Shaping a nanobody against ribonuclease VapC

The target is the bacterial ribonuclease VapC: MNKRILVDTSIWVEYFNRPESEYAQRLAEFLEMEAVCVTGIILAELLQGAKTDAEFELLRKNLKVLPLLKESEKTWEKVGKLSFELQRKGTVIPLTDCLIAVLAQENNCQVFTLHNHFTHVPQLEII

The starting binder is a nanobody: QVQLQESGGGVVGPGGSLRLACAFSGRTERLHDVAWFRQTPGEERDFVAAIVLINGDTSYGDFVEGRFTITRDNAKNTVNLQMNFLKPEDTADYYCAAPRVVAGRNNFKYWGQGTQVTVSS

Computed backbone of the complex, before any changes:
């Protein structure tokens, strides 16, 4: 069984703005394999970047066809715990990135990202 | 890997109609979107319309104002743009385009050669 890939906003921005870049080409390959999933927070971050109603609708309708990983009440408790434990070790990661990390853990996903701070999250496969 | 060919451009009077077609071929089984853009001399390309192939969802540029309809011909690998109530401002080269996979604003990779639409009195 091939693991699904949770792609964070940093990679999506490369894909849309620099489609010939190495990162964009890798994302395109993962999309062609139907391996990519999204989260609500990633969807929101991408949509808020749209500059016109037409851009917003184009992006929304394209991302709608990808599998969405959903939070539960337990997801939020794990996010709080992760952030708390990292802070005690001297690491501050945005709460939204903690959410992405926890959703990847819950769904056994690999994370595709430009951000190094995900390496601080235990038991997370980063590609 | 995807080839796109436009047809259906021409000259029409104001208020007239034209139907453009975009035939796509090659490795089309994973194609997510087909879109139409237009360009007038000295300006950047404007987004006209897009269709998500798997579910038929459509998007339109603001200037379309309900005058254009994008559809897929299920019997062919074509996407059509029905253009009604044409105005002189609609005069442009019209291009069909496709992203490699998921469409966004700046990631259209495959482009046709264009078809001219002229709206004149």
């Amino acid at each position: 069984m091939n693991k699904r890939i949770l792609v964070d906003t940093s990679i999506w921005v490369e894909y849309f703005n620099r489609p010939e870049s190495e990162y964009a080409q890798r994302l395109a390959e993962f999309l062609e394999m139907e391996a990519v999933c999204v989260t609500g927070i990633i969807l929101a971050e991408l949509l808020q970047g749209a500059k016109t109603d037409a851009e917003f609708e184009l992006l929304r309708k394209n991302l709608k066809v990808l599998p969405l990983l959903k939070e539960s009440e337990k997801t939020w408790e794990k996010v709080g715990k992760l952030s708390f434990e990292l802070q005690r070790k001297g690491t501050v990661i945005p709460l939204t990135d903690c959410l992405i990390a926890v959703l990847a853990q819950e769904n056994n996903c690999q994370v595709f990202t430009l951000h190094n701070h995900f390496t601080h999250v235990p038991q997370l496969e980063i590609i | 890997q995807v080839q796109l060919q436009e047809s259906g451009g021409g000259v029409v009077g104001p208020g007239g109609s034209l139907r453009l077609a975009c035939a796509f071929s090659g490795r089309t089984e994973r194609l997510h979107d087909v879109a139409w853009f237009r360009q007038t001399p000295g300006e950047e390309r404007d987004f006209v319309a897009a269709i998500v192939l798997i579910n038929g969802d459509t998007s339109y540029g603001d200037f379309v104002e309900g005058r254009f309809t994008i559809t897929r011909d299920n019997a062919k690998n074509t996407v059509n743009l029905q253009m009604n109530f044409l105005k002189p401002e609609d005069t442009a080269d019209y291009y069909c385009a496709a992203p490699r996979v998921v469409a966004g604003r700046n990631n259209f990779k495959y482009w046709g050669q264009g078809t001219q639409v002229t709206v004149s009195s």

The site on VapC is mostly helical. It combines a hydrophobic patch (Trp12, Tyr15, Phe16, Leu31) with polar Asn62, acidic Glu32 and Glu34, and basic Lys61 and Lys64. Residues are numbered sequentially along each chain, without an antibody scheme. All structures and binding effects here come from computation rather than measurement. Every mutation is in the binder, and each mutant is compared with its parent, the best design so far.

The first mutant combines His32Leu and Asp33Asn in CDR1 with Arg105Glu in CDR3. His32 grazes target Val65, Asp33 hydrogen-bonds to target Asn62, and Arg105 forms a salt bridge with target Glu55. The mutant is a poorer predicted binder, so the parent stays. It has no reliably modelled pose. Repulsion between the new glutamate and target Glu55 is plausible, but the three effects cannot be separated.

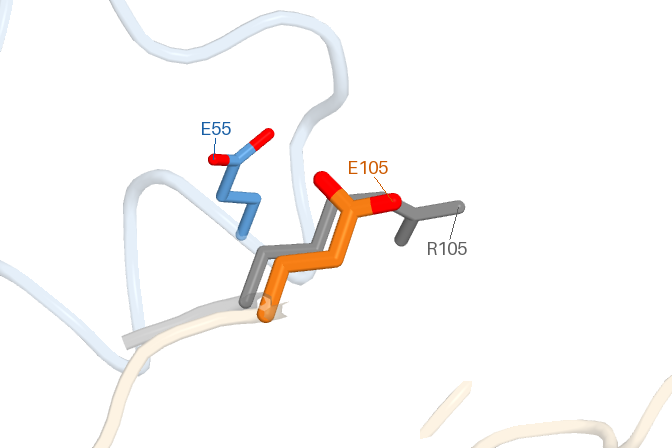
Arg105Glu beside target Glu55, with the old side chain gray, the new one orange and the target blue. Only one of the repeated predictions is pictured each time, with dashes for its possible hydrogen bonds; only those that persist from model to model count as bonds in the text.

Next come Ala50Leu in CDR2 and Arg100Tyr and Val102Ser in CDR3. Ala50 brushes target Leu58, Arg100 pairs with target Glu32, and Val102 sits against the hydrophobic patch. The result is a far poorer predicted binder. Its placement is uncertain, but losing a salt bridge while putting a small polar serine against nonpolar side chains could well be costly.

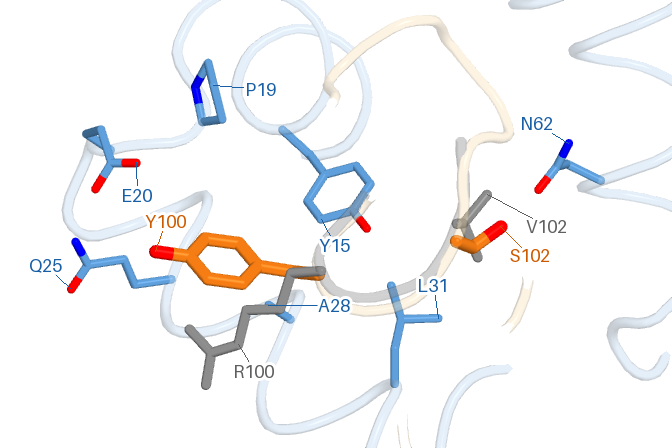
Val102Ser and Arg100Tyr, laid onto the parent's pose, with target Tyr15, Ala28, Leu31 and Asn62.

Asp33Asn is now tested alone, at the CDR1 position that hydrogen-bonds to target Asn62. This mutant is a better predicted binder and becomes the parent. The bond persists, binder Ser59 and Ala103 gain packing against target Glu57 and Leu58 respectively, and binder Val101 leaves target Ala28. A neutral amide can both donate and accept hydrogen bonds, and is probably cheaper to bury here than a carboxylate.

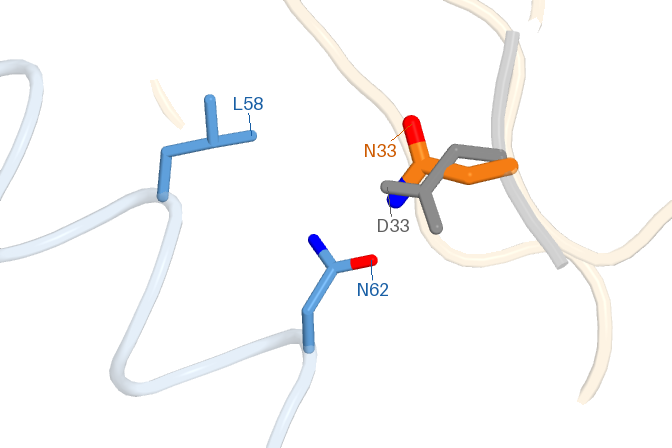
Asp33Asn with target Leu58 and Asn62.

Ala50Leu and Asp57Gly in CDR2 are combined with Asn107Tyr in CDR3. Ala50 lies at the edge of target Leu58, Asp57 rests on target Lys61 and pairs with Lys64, and Asn107 meets target Phe16 and Pro19. Together they give a much poorer predicted binder, with no dependable pose. Glycine removes a salt bridge, and either larger side chain might crowd the interface.

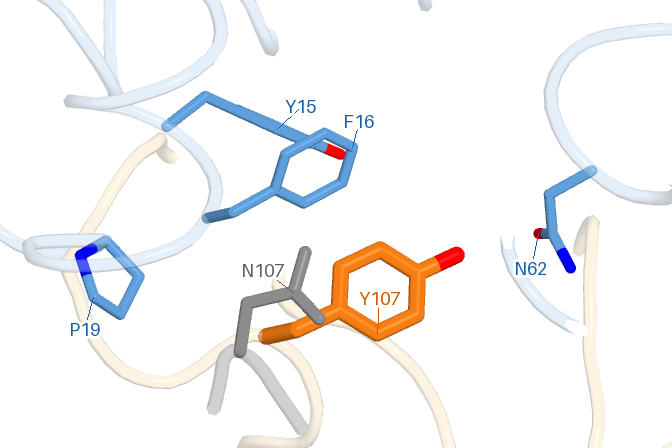
Asn107Tyr, laid onto the parent's pose, with target Tyr15, Phe16, Pro19 and Asn62.

Arg30His, Ala50Tyr and Val101Lys alter one residue in each CDR. Arg30 and Ala50 only skim target Glu32 and Leu58 respectively, while Val101 lies against target Leu31 and Glu32. This is a far poorer predicted binder than its parent. The new contacts are unresolved, though a charge beside target Leu31 or a bulky ring at binder position 50 may be hard to accommodate.

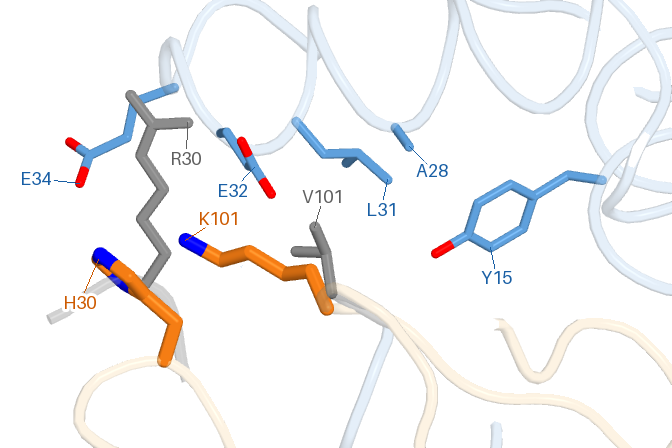
Val101Lys and Arg30His with target Tyr15, Ala28, Leu31, Glu32 and Glu34.

The next mutant pairs Thr28Asn in CDR1 with Val102Ile in CDR3. Thr28 has no lasting target contact, whereas Val102 occupies the hydrophobic patch and makes a backbone hydrogen bond to target Tyr15. The pair yields a better predicted binder, and both mutations are carried forward. Ile102 keeps the same partners, Asn28 stays off the target, and binder Arg100 gains a backbone bond to target Tyr15. Isoleucine may fill the patch more fully, although its contribution is not isolated.

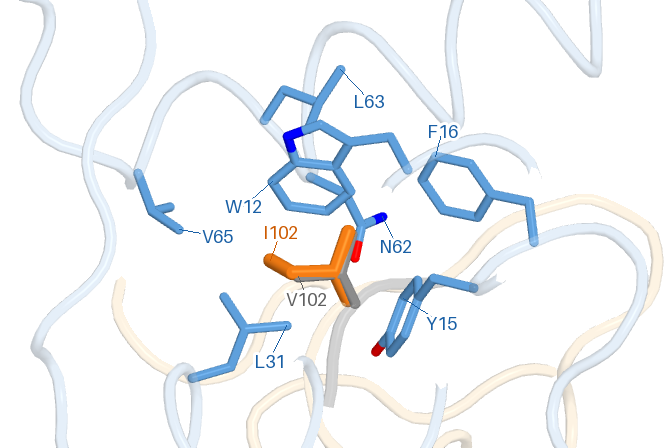
Val102Ile with target Trp12, Tyr15, Phe16, Leu31 and Asn62.

Gly56Asp in CDR2 and Pro99Ser in CDR3 arrive with the reversion Ile102Val. Of the old residues, only Ile102, on the hydrophobic patch, steadily touches VapC. The mutant is a better predicted binder and takes over as parent. Asp56 and Ser99 make no steady contact either. Val102 keeps its backbone bond but trades packing on target Tyr15 and Phe16 for Leu66. Binder Ile54 gains contact with target Val65, framework Asp62 with target Ala54, and binder Asn106 bonds to the backbone of target Phe16, while binder Arg100 and Ala103 lose some contacts. Such scattered changes suggest that the loops resettle, perhaps because removing proline frees the CDR3 backbone, but no single mutation can take the credit.

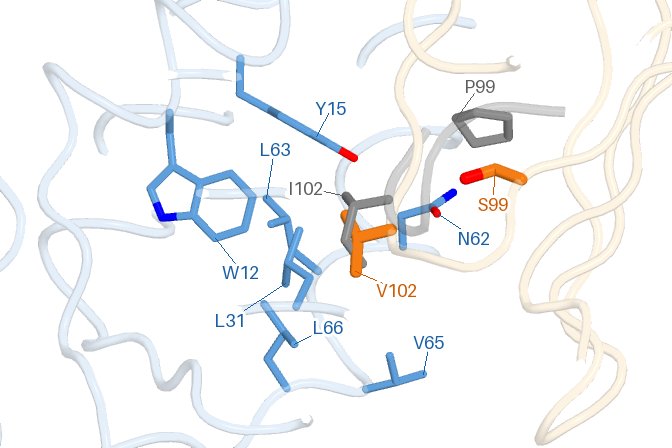
Ile102Val and Pro99Ser with target Trp12, Tyr15, Leu31, Asn62 and Leu66.

Thr58Asp in CDR2 and Ala103Thr in CDR3 change residues that make backbone hydrogen bonds to target Lys61 and Asn62 respectively. A poorer predicted binder results. Both bonds survive, and binder His32 adds one to target Asn62, so the contacts do not explain the decline.

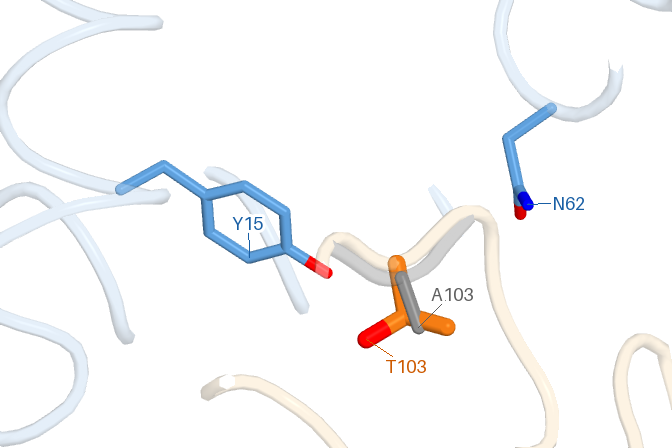
Ala103Thr with target Tyr15 and Asn62.

Another mutant carries Arg30Tyr, Asn33Asp and Asn107Lys. In the parent, Arg30 pairs with target Glu34, Asn33 bonds to target Asn62, and Asn107 bonds to the backbone of target Tyr15. It is a much poorer predicted binder and cannot be placed with confidence. Restoring Asp33 undoes an earlier gain, and removing the charge at 30 and the amide at 107 may add to the cost.

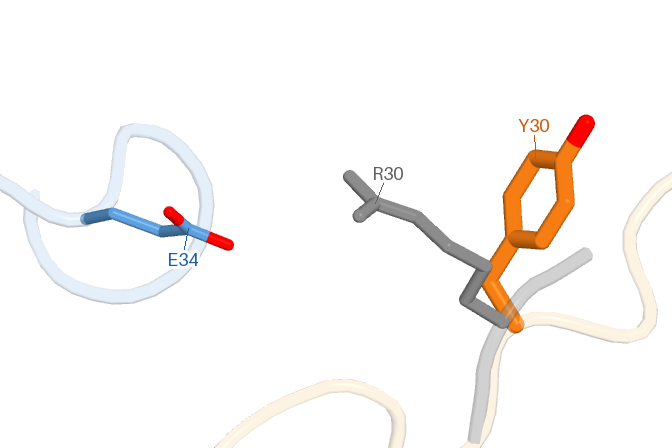
Arg30Tyr, laid onto the parent's pose, with target Glu34.

Thr58Ala alone trims the CDR2 residue whose backbone bonds to target Lys61. The mutant is about as good a predicted binder as the parent, which is retained. The bond remains, although binder Val52 loses its packing against target Lys61. A main-chain bond needs no particular side chain, which probably explains the tolerance for alanine.

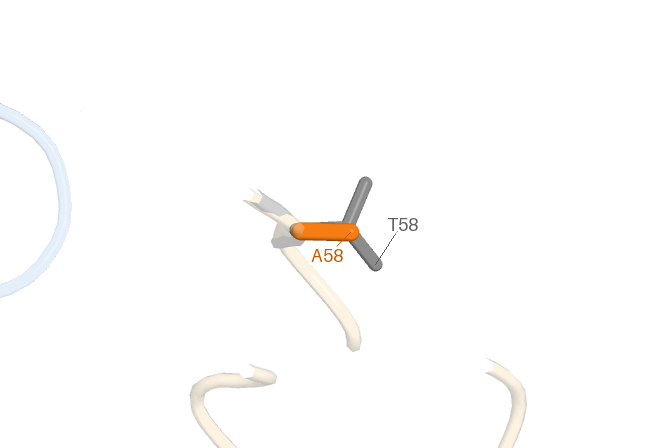
Thr58Ala, with no target residue near enough to be drawn.

Val52Ile in CDR2 comes with Arg105Val in CDR3. Val52 leans on target Lys61 and Asn62, while Arg105 by now only grazes target Leu58. As a predicted binder the mutant is essentially unchanged, and neither mutation is kept. The new residues have the same partners as the old, suggesting some latitude at both positions.

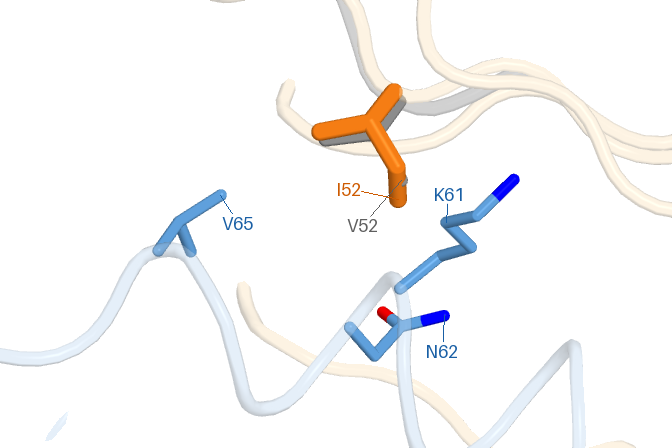
Val52Ile with target Lys61, Asn62 and Val65.

Val101Ile and Asn106Val both lie in CDR3. Val101 contacts target Leu31 and Glu32, and Asn106 touches target Pro19 while bonding to the backbone of Phe16. This pair makes a far poorer predicted binder. Ile101 additionally reaches target Tyr15 and Ala28, and Val106 lies against target Phe16 and Pro19, but the hydrogen bond is gone, as is the packing of binder Asp62 on target Ala54. The added nonpolar contact may fail to repay the lost bond, or isoleucine may crowd the site.

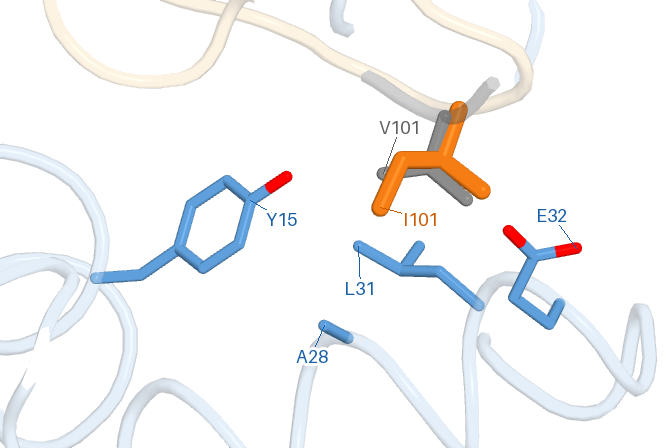
Val101Ile with target Tyr15, Ala28, Leu31 and Glu32.

Asn33His, Asp57Ala and Val101Glu replace, in order, the partner of target Asn62, the acid paired with target Lys64, and the valine against target Leu31 and Glu32. The outcome is a much poorer predicted binder. No trustworthy pose emerges, but a lost salt bridge, a bulkier residue at 33 and an acid facing target Glu32 are all plausible penalties.

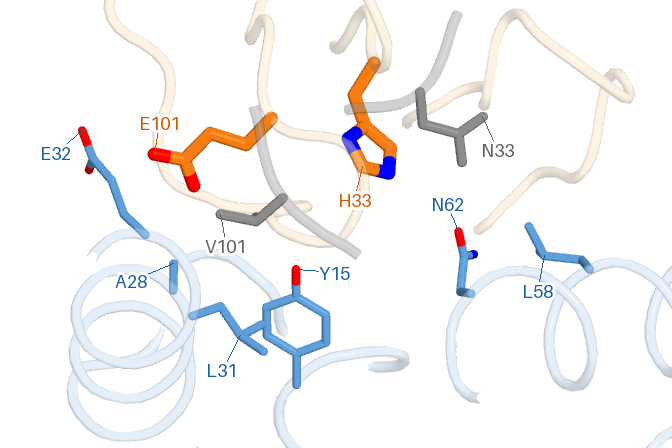
Val101Glu and Asn33His with target Leu31, Glu32, Leu58 and Asn62.

Arg105Ile singly changes the CDR3 residue that skims target Leu58. It is a comparable predicted binder, and the parent stays. Isoleucine packs more fully against that leucine without evident benefit, so this position seems to contribute little in the current parent.

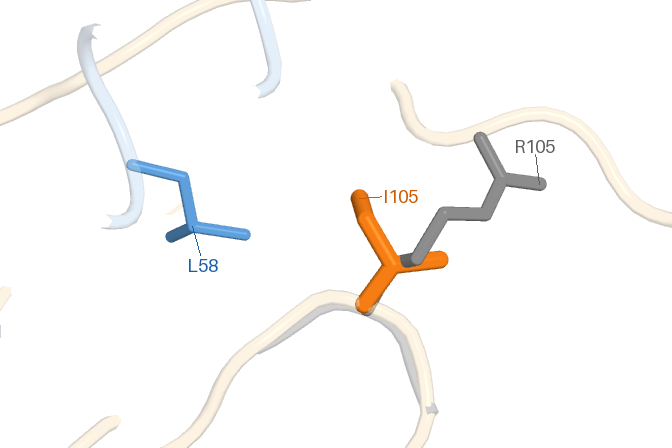
Arg105Ile with target Leu58.

Asp57Glu is paired with Ala103Thr. Asp57 touches target Lys61 and bridges to Lys64, and Ala103 makes its backbone bond to target Asn62. The mutant is a far poorer predicted binder. Glu57 now bridges to both lysines and Thr103 keeps the bond, yet binder Val52, Asp62 and Val102 lose packing on target Lys61, Ala54 and Leu31 respectively. The larger side chains may push the surfaces apart. Both mutants containing Ala103Thr decline, which makes it suspect, though it is never tested alone.

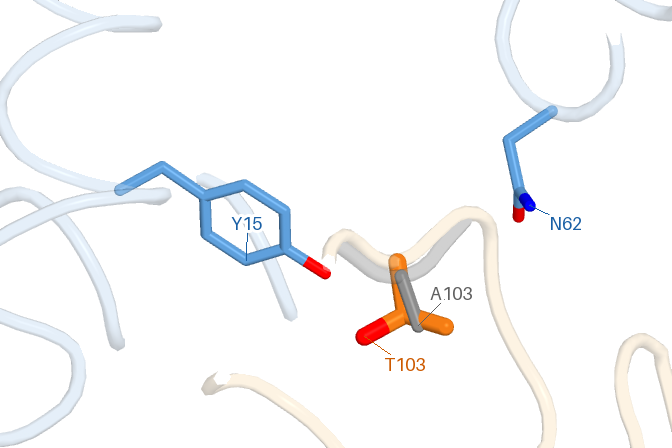
Ala103Thr beside target Tyr15 and Asn62.

The best design overall is the seventh mutant, which differs from the start by Thr28Asn, Asp33Asn, Gly56Asp and Pro99Ser. It is a far better predicted binder than the starting nanobody, with a confidently modelled interface. Its sequence is: QVQLQESGGGVVGPGGSLRLACAFSGRNERLHNVAWFRQTPGEERDFVAAIVLINDDTSYGDFVEGRFTITRDNAKNTVNLQMNFLKPEDTADYYCAASRVVAGRNNFKYWGQGTQVTVSS

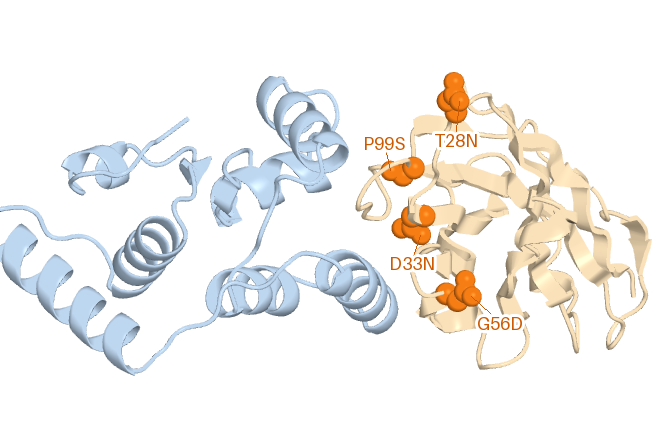
The final complex, with the target pale blue, the binder pale orange and side chains that differ from the start as orange spheres.

For this target, the predictions favor a CDR3 with compact hydrophobic side chains at 101 and 102, facing target Leu31 and Trp12: valine at 101, and valine or possibly isoleucine at 102. Around them they favor neutral hydrogen bonding, with binder Asn33 and the backbone of a small Ala103 engaging target Asn62, and binder Asn106 and Asn107 engaging the target backbone at Phe16 and Tyr15. Asp33Asn is the only gain traced to a single mutation; Asn28, Asp56 and Ser99 may help indirectly or simply be passengers.

Complementary charges complete the modelled interface, with binder Arg30 opposite target Glu34, binder Arg100 opposite target Glu32, and binder Asp57 opposite target Lys64. Binder positions 52, 58 and 105 accept some substitutions without gain. The predictions disfavor combinations that break those salt bridges, put polar or charged groups at 101 or 102, enlarge Ala50 or Ala103, or replace Asn106 or Asn107, although each of these warnings rests on mutants with several changes.